The target comes first, and then the binder that every change starts from.

Target, a nucleotidyltransferase from Methylobacterium (possibly one domain of it): METEAAAYCRLFKAALVFTHSREDVEDLWRINAETRRRYDLTEVHVADLVQSVRQHLETLRKREIRGA

Starting binder, a nanobody, numbered straight along the chain rather than by an antibody scheme: QVQLQESGGGLVMTGGSLRLSCAVSGRTFSIFLMAWFRQAPGKEREFVSGMLWIAGVSYSADSVKDRFTISRDKTKNTVYLQMNSLKPEDTAVYYCAALGRSRLALDFRAEYFDYWGQGTQVTVSS

Modelled complex:
Amino acid sequence: METEAAAYCRLFKAALVFTHSREDVEDLWRINAETRRRYDLTEVHVADLVQSVRQHLETLRKREIRGA
Amino acid sequence: QVQLQESGGGLVMTGGSLRLSCAVSGRTFSIFLMAWFRQAPGKEREFVSGMLWIAGVSYSADSVKDRFTISRDKTKNTVYLQMNSLKPEDTAVYYCAALGRSRLALDFRAEYFDYWGQGTQVTVSS
Repeated sequence: METEAAAYCRLFKAALVFTHSREDVEDLWRINAETRRRYDLTEVHVADLVQSVRQHLETLRKREIRGA
Repeated sequence: QVQLQESGGGLVMTGGSLRLSCAVSGRTFSIFLMAWFRQAPGKEREFVSGMLWIAGVSYSADSVKDRFTISRDKTKNTVYLQMNSLKPEDTAVYYCAALGRSRLALDFRAEYFDYWGQGTQVTVSS
């Protein structure tokens, strides 16, 4: 059975597909800071989210370079 | 502008099943989250199940996650709530709701949702 914290992390990672620039990603993170606190995320959950954000930012960076 | 219309409510026996539908129209490309909420008499509206509209990833409240499944049909712009093993405490008006993508708020609290249907009554009898 998936915990609420784990479910939230799964949803957050999926929401990254709606972000198309570094600014979008930063907005997603900032806007959802209170929500992350309410779900009592562990350090492991937060590290997993941060890793997903970093990977997505790298994907966006590669797209920008290819389009230049 | 998004318009939502629920259907499929009714009277059902304990242990029974029911599928709710939510017809979604208007600027559907602008939707970030879809969700089902419910409100029993004298209680606050509560989250039941929700999903990211495009990605299809879903989440249900603990009280129903073994029994209720949210899904969608992109070809019909319809969201469903399949409700199984129904109990008297599931009796409520069920609402379909949508959150627009301009805010990117990944939160299933009712006050964040911009668009609401009129609701459909589900009554579960002994």

Before we touch anything, what does the site look like? Most of it is helical. One stretch of the target offers a largely nonpolar surface: A7, Y8, L11, F12, A14, A15 and F18, with E4 and R10 adding charge. A second stretch brings L28, I31 and N32, then the more polar T35 and R38. In the starting model, the binder's F32 (CDR1) and L52 and I54 (CDR2) pack around F18, while Y59 (CDR2) hydrogen-bonds to E4. From CDR3, L106 packs on Y8, L11 and F12, and D107 forms a salt bridge with R38.

Keep one caution in mind: all the structures and all the binding outcomes here are computed, and none has been measured. Each substitution is made on the running best, which changes only when a variant is predicted to beat it.

## Trial 1: F108L

Position 108 lies in the binder's CDR3. How would you label the F108L variant with respect to binding: gain, loss or neutral?

Prediction: Loss, a plain one. The running best stays as it is. F108 makes only slight contact with the target's L11, and with L108 the model no longer settles on an arrangement we can trust, so new contacts can't be read. One inference is that leucine, smaller and without an aromatic ring, offers too little surface here.

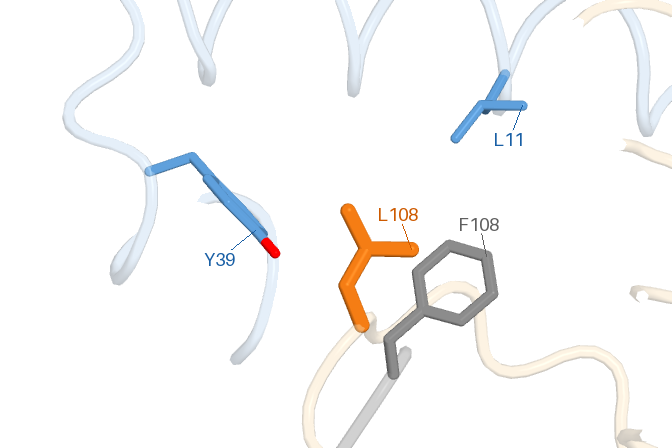
F108L beside the target's L11 and Y39, with the old side chain in gray, the new one in orange and the target's residues in blue. Throughout, dashed lines are the polar contacts of just the one model drawn; a bond that most other predictions lack is treated as absent in the text.

## Trial 2: F108Y

Same position, but now the ring is kept. How does the F108Y variant compare with the running best in predicted affinity for the target?

Prediction: It falls short of the reference, again plainly, and is not carried forward. The slight touch on L11 gives way to a pose too uncertain to interpret. Tyrosine is phenylalanine plus a polar hydroxyl, and a likely reason is that this group is poorly suited to a spot beside nonpolar L11.

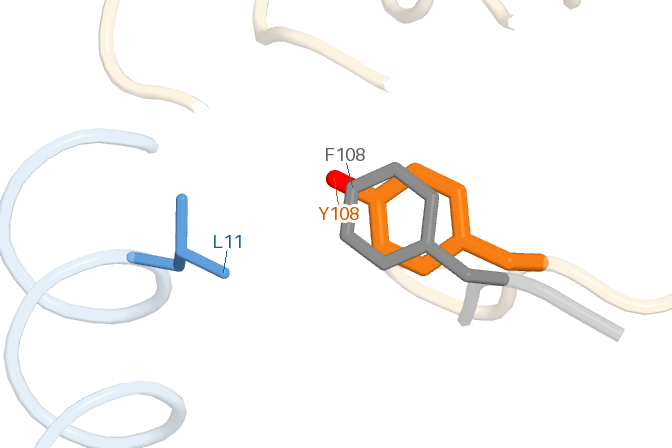
F108Y, old and new side chains, beside the target's L11.

## Trial 3: D107G

Next door in CDR3 sits an aspartate. Assuming the D107G variant were built, would it beat the running best at binding the target?

Prediction: Probably not; it would fall short, by a plain margin. The running best is unchanged. D107 hydrogen-bonds to T35, packs on it, and forms a salt bridge with R38. With G107 the model gives no dependable pose. Glycine has no side chain to carry a negative charge, so the inferred cost is the lost partnership with positively charged R38.

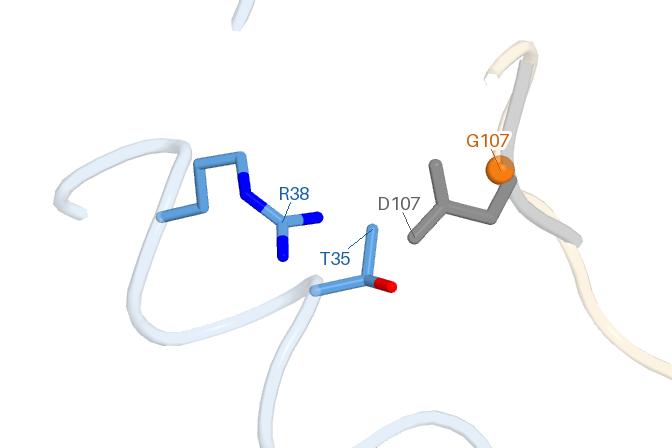
D107G beside the target's T35 and R38.

## Trial 4: F32M

Now move to CDR1. In which direction does F32M shift predicted affinity for the target?

Prediction: Neither direction; affinity is likely about unchanged, so the running best stays. F32 packs on A15 and F18, whereas M32 keeps only F18. Around it, L106 picks up A15 and L28, while Y59 loses L11. Methionine is also sizeable and nonpolar, which may be why it can still cover F18, with the neighbors' gains perhaps offsetting the losses.

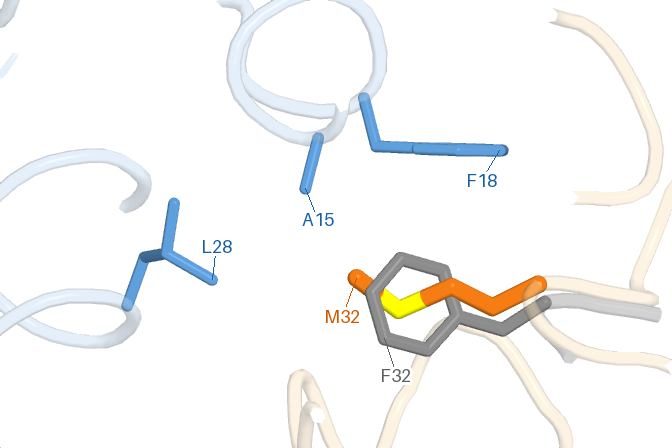
F32M beside the target's A15, F18 and L28.

## Trial 5: F108W

Back to position 108 in CDR3, this time with the largest aromatic side chain. Is the F108W variant a gain, a loss or neutral for binding?

Prediction: Gain, and a large one. F108W becomes the running best. Where F108 only grazes L11, W108 packs firmly on it. L104 also gains packing on F18, and the binder's D62 no longer sits close to the like-charged E4, though V57 loses its packing on R10. The inference is that tryptophan's broader aromatic surface fills space that phenylalanine leaves open.

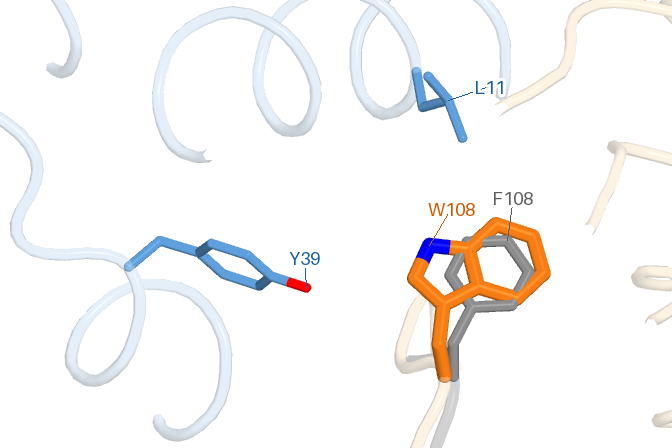
F108W beside the target's L11 and Y39.

## Trial 6: A110P

What about a CDR3 residue that makes no steady contact with the target? How does the A110P variant compare with the running best in predicted affinity?

Prediction: It matches the reference closely, so F108W remains the running best. Neither A110 nor P110 holds a lasting contact, and no other contact shifts. Proline is rigid, so it could have disturbed the loop, but the model shows no sign that it does.

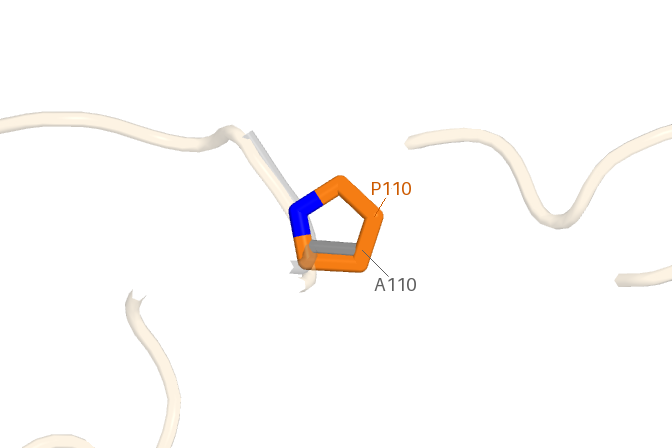
A110P, at a position with no target residue close enough to be drawn.

## Trial 7: Y112D

Further along CDR3 is Y112. Assuming the Y112D variant were built, would it beat the running best at binding the target?

Prediction: Probably not; it would fall far short. The substitution is dropped. Y112 makes only a light touch on the target's E34, and with D112 the predicted arrangement is too unsure to read. Charge offers a plausible reason: aspartate would bring a second negative group near negatively charged E34.

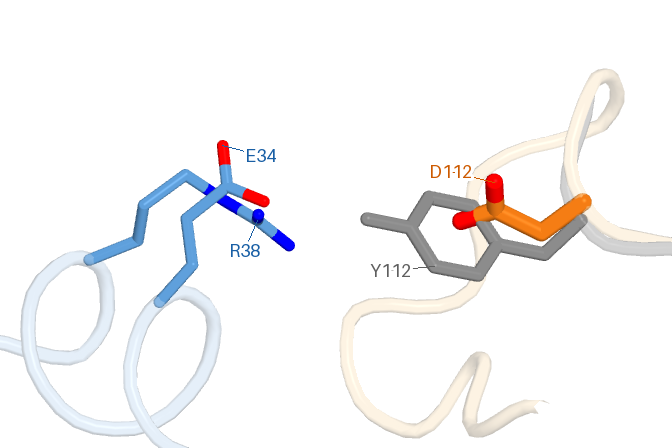
Y112D, with the variant laid onto the earlier design's pose, beside the target's E34 and R38.

## Trial 8: D107P

We return to the aspartate in CDR3 and try a different replacement. Which way does D107P shift predicted affinity?

Prediction: Downward; affinity likely drops, and by a lot. The running best holds. D107 has its hydrogen bond and packing at T35 and its salt bridge with R38, while P107 leaves the model without a credible pose. Like glycine, proline carries no charge to pair with R38, which is the simplest inference for the drop.

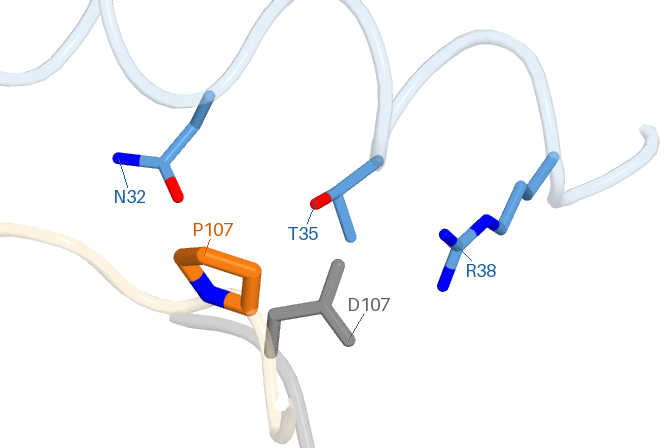
D107P beside the target's N32, T35 and R38.

## Trial 9: L106N

L106 is a nonpolar CDR3 residue. Would you label the L106N variant gain, loss or neutral?

Prediction: Loss, a large one, so nothing changes in the running best. L106 packs on Y8, L11 and F12, and its backbone hydrogen-bonds to N32. N106 yields no pose worth trusting. Asparagine is close to leucine in size but polar, so the likely problem is a polar group placed against a mostly nonpolar patch.

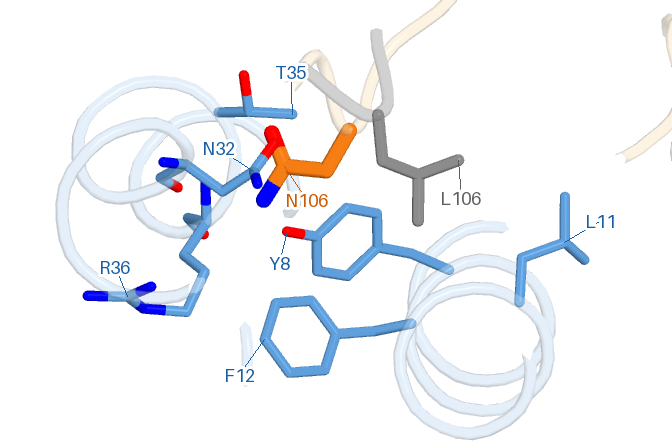
L106N, with the variant laid onto the earlier design's pose, beside the target's Y8, L11, F12, N32, T35 and R36.

## Trial 10: V57A

In CDR2, V57 gives way to something smaller. How does the V57A variant compare with the running best in predicted affinity?

Prediction: It outperforms the reference, by a plain margin. V57A joins F108W in the running best. The contacts make this a puzzle: V57 packs on L11 and A14, yet A57 only brushes R10, L11 and A14. L52 also loses L11, while the neighboring A55 gains packing on A14. Perhaps the smaller side chain lets the loop sit more comfortably, but the contacts alone don't establish that.

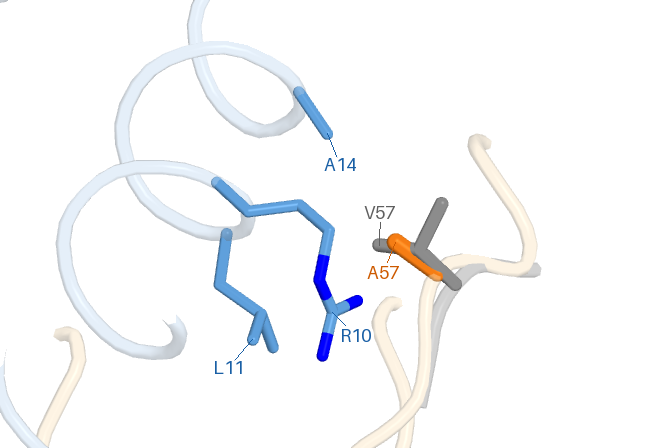
V57A beside the target's R10, L11 and A14.

## Trial 11: A105L

A small CDR3 residue now becomes a larger nonpolar one. Assuming the A105L variant were built, would it beat the running best at binding the target?

Prediction: Most likely, yes, by a plain margin. A105L is carried forward with F108W and V57A. A105 lightly touches I31 and N32, whereas L105 packs properly on I31, and D107 gains packing on T35. The inference is straightforward: leucine adds nonpolar surface beside nonpolar I31.

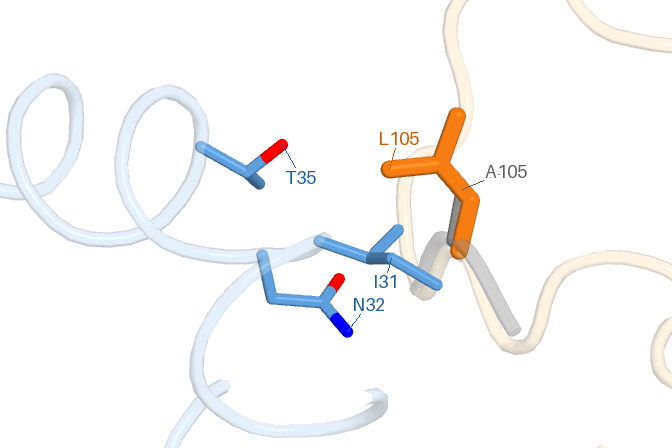
A105L beside the target's I31, N32 and T35.

## Trial 12: S58T

S58 sits in CDR2. In which direction does S58T shift predicted affinity for the target?

Prediction: Neither direction; affinity is likely about the same, and the running best stays put. S58 meets R10 through a backbone hydrogen bond, and T58 does too. L52 also gains packing on L11, without a visible benefit. Since the backbone makes the bond, it makes sense that a modest change of side chain matters little.

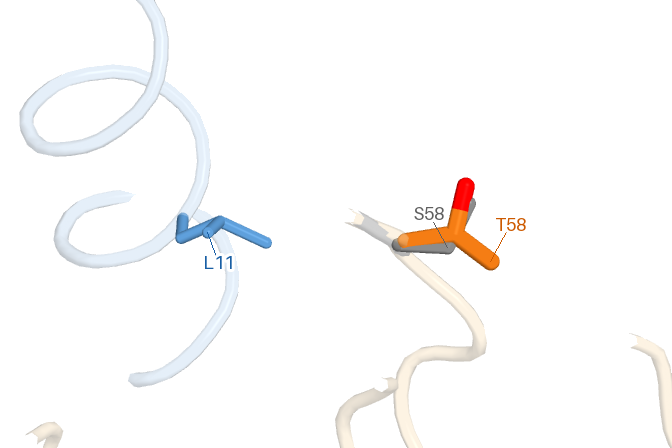
S58T beside the target's L11.

## Trial 13: L106Y

Return to L106 in CDR3, now with an aromatic replacement. Is the L106Y variant a gain, a loss or neutral for binding?

Prediction: Loss, and a large one; the running best is kept. L106 packs on Y8, L11 and F12. Y106 still packs on Y8 and L11 and keeps the backbone hydrogen bond to N32, but it loses F12, and W108 loses its packing on L11. Tyrosine is bulkier than leucine and carries a polar hydroxyl, so it probably fits this patch less well.

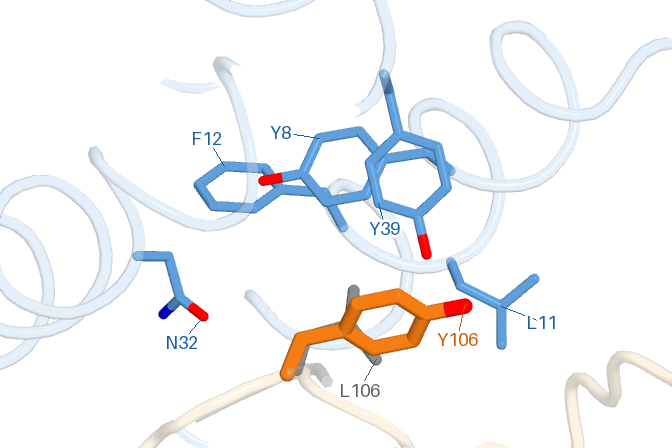
L106Y beside the target's Y8, L11, F12, N32 and Y39.

## Trial 14: R109F

The binder's R109, in CDR3, lies near another arginine, the target's R38. How does the R109F variant compare with the running best in predicted affinity?

Prediction: It falls far short of the reference and is set aside. This may surprise you, because R109 packs on R38 despite their like charges, and F109 keeps the packing without the clash of charge. Elsewhere L52 gains L11, but L104 loses F18 and D62 comes close to like-charged E4. Those last two changes are unfavorable, yet the contacts don't fully explain so large a drop.

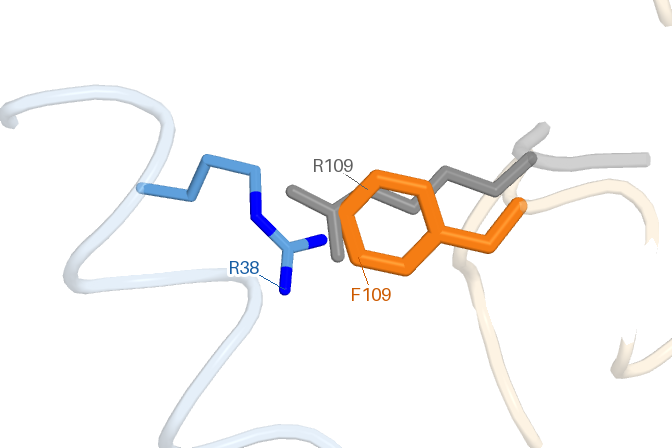
R109F beside the target's R38.

## Trial 15: F32G

What if the CDR1 phenylalanine loses its side chain altogether? Assuming the F32G variant were built, would it beat the running best at binding the target?

Prediction: Probably not; it would fall short, plainly. The running best is unchanged. F32 packs on A15 and F18, while G32 barely reaches F18. L106 gains A15 but gives up L11, L105 gains N32, and D62 again nears E4. The likely reason is the missing nonpolar side chain over F18, which the neighbors' gains do not appear to make up for.

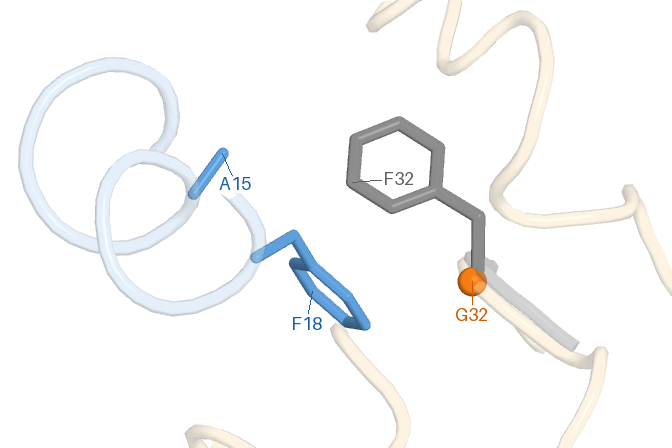
F32G beside the target's A15 and F18.

## Trial 16: F32L

A gentler change at the same CDR1 position: which way does F32L shift predicted affinity?

Prediction: Downward; affinity likely drops, and by a large margin. The substitution is not kept. L32 still packs on F18 but loses A15. Nearby, L52 trades F18 for L11, Y59 trades L11 for E4, A55 loses A14, and L106 gains A15. Losing the aromatic ring may loosen the packing around F18. Even so, the contacts don't explain why leucine fares worse than glycine, or why methionine, tried on the starting design, came out even.

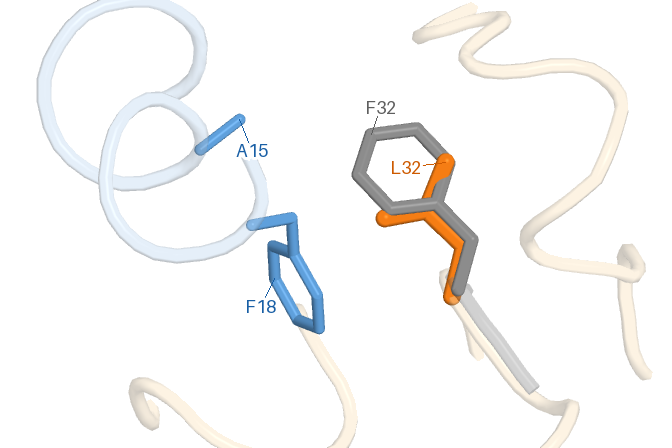
F32L beside the target's A15 and F18.

## Trial 17: L106N

This substitution has been seen before, but the binder around it now also carries V57A and A105L. Is the L106N variant a gain, a loss or neutral in this setting?

Prediction: Loss, once more a large one, and the running best stands. L106 has the same packing on Y8, L11 and F12 and the same backbone hydrogen bond to N32 as before, and N106 again leaves the model without a reliable pose. The earlier inference still fits: a polar side chain suits this nonpolar patch badly, and the added substitutions don't rescue it.

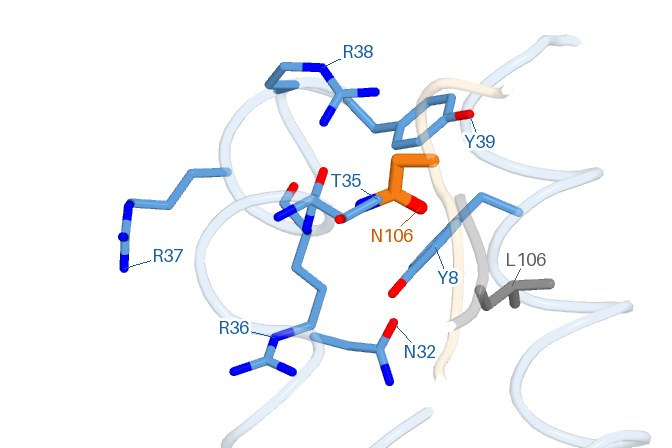
L106N, with the variant laid onto the earlier design's pose, beside the target's Y8, N32, T35, R36, R37, R38 and Y39.

## Trial 18: S58D

Finally for CDR2, a negative charge at position 58. How does the S58D variant compare with the running best in predicted affinity?

Prediction: It matches the reference closely, so the running best is not replaced. D58 keeps the backbone hydrogen bond to R10. You might expect aspartate to pair with that positive residue, but no salt bridge appears in the model, which fits the lack of any predicted gain.

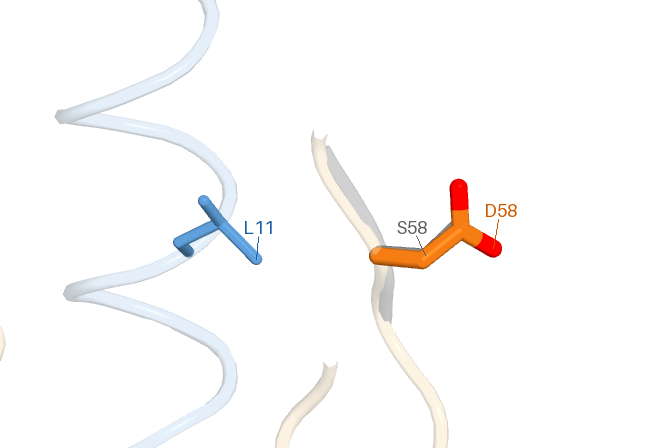
S58D beside the target's L11.

## What this target wants from a binder

The overall best is the starting nanobody with F108W, V57A and A105L, predicted to bind far better than the start, with a confidently modelled interface.

Final binder: QVQLQESGGGLVMTGGSLRLSCAVSGRTFSIFLMAWFRQAPGKEREFVSGMLWIAGASYSADSVKDRFTISRDKTKNTVYLQMNSLKPEDTAVYYCAALGRSRLLLDWRAEYFDYWGQGTQVTVSS

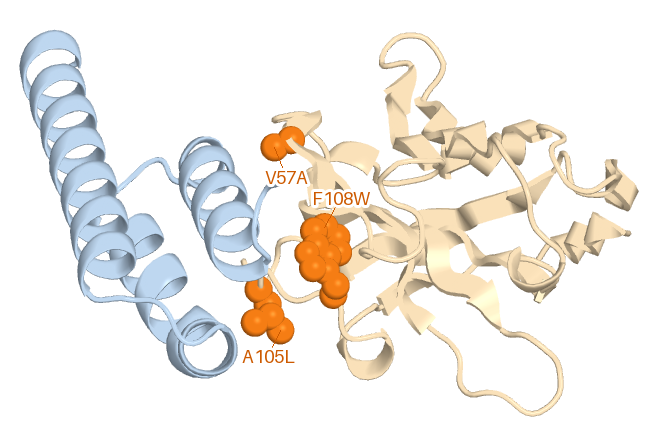
The whole final complex, with the target in pale blue, the binder in pale orange and the side chains that differ from the start as orange spheres.

So what do the predictions favor? Above all, a well-fitted nonpolar CDR3. Position 108 favors tryptophan against L11; phenylalanine is weaker, and leucine and tyrosine are weaker still. Position 106 favors leucine against Y8, L11 and F12, and both polar asparagine and bulkier tyrosine are costly. Position 105 favors leucine over alanine, beside I31.

Charge matters at the edge. Position 107 favors aspartate, which meets T35 and R38; glycine and proline both lose out. Position 109 favors arginine over phenylalanine, for reasons that remain unclear. At 112, aspartate near E34 is best avoided.

In CDR1, position 32 favors phenylalanine over F18 and A15. Methionine is an even swap on the starting design, while glycine and leucine cost affinity in the later one. In CDR2, position 57 favors small alanine over valine, a reminder that more contact is not always better. Position 58 accepts serine, threonine or aspartate, since its backbone does the work, and position 110 accepts proline.

L52, I54, Y59 and L104 also line the modelled interface, but no trial changes them, so their importance is only suggested by their contacts.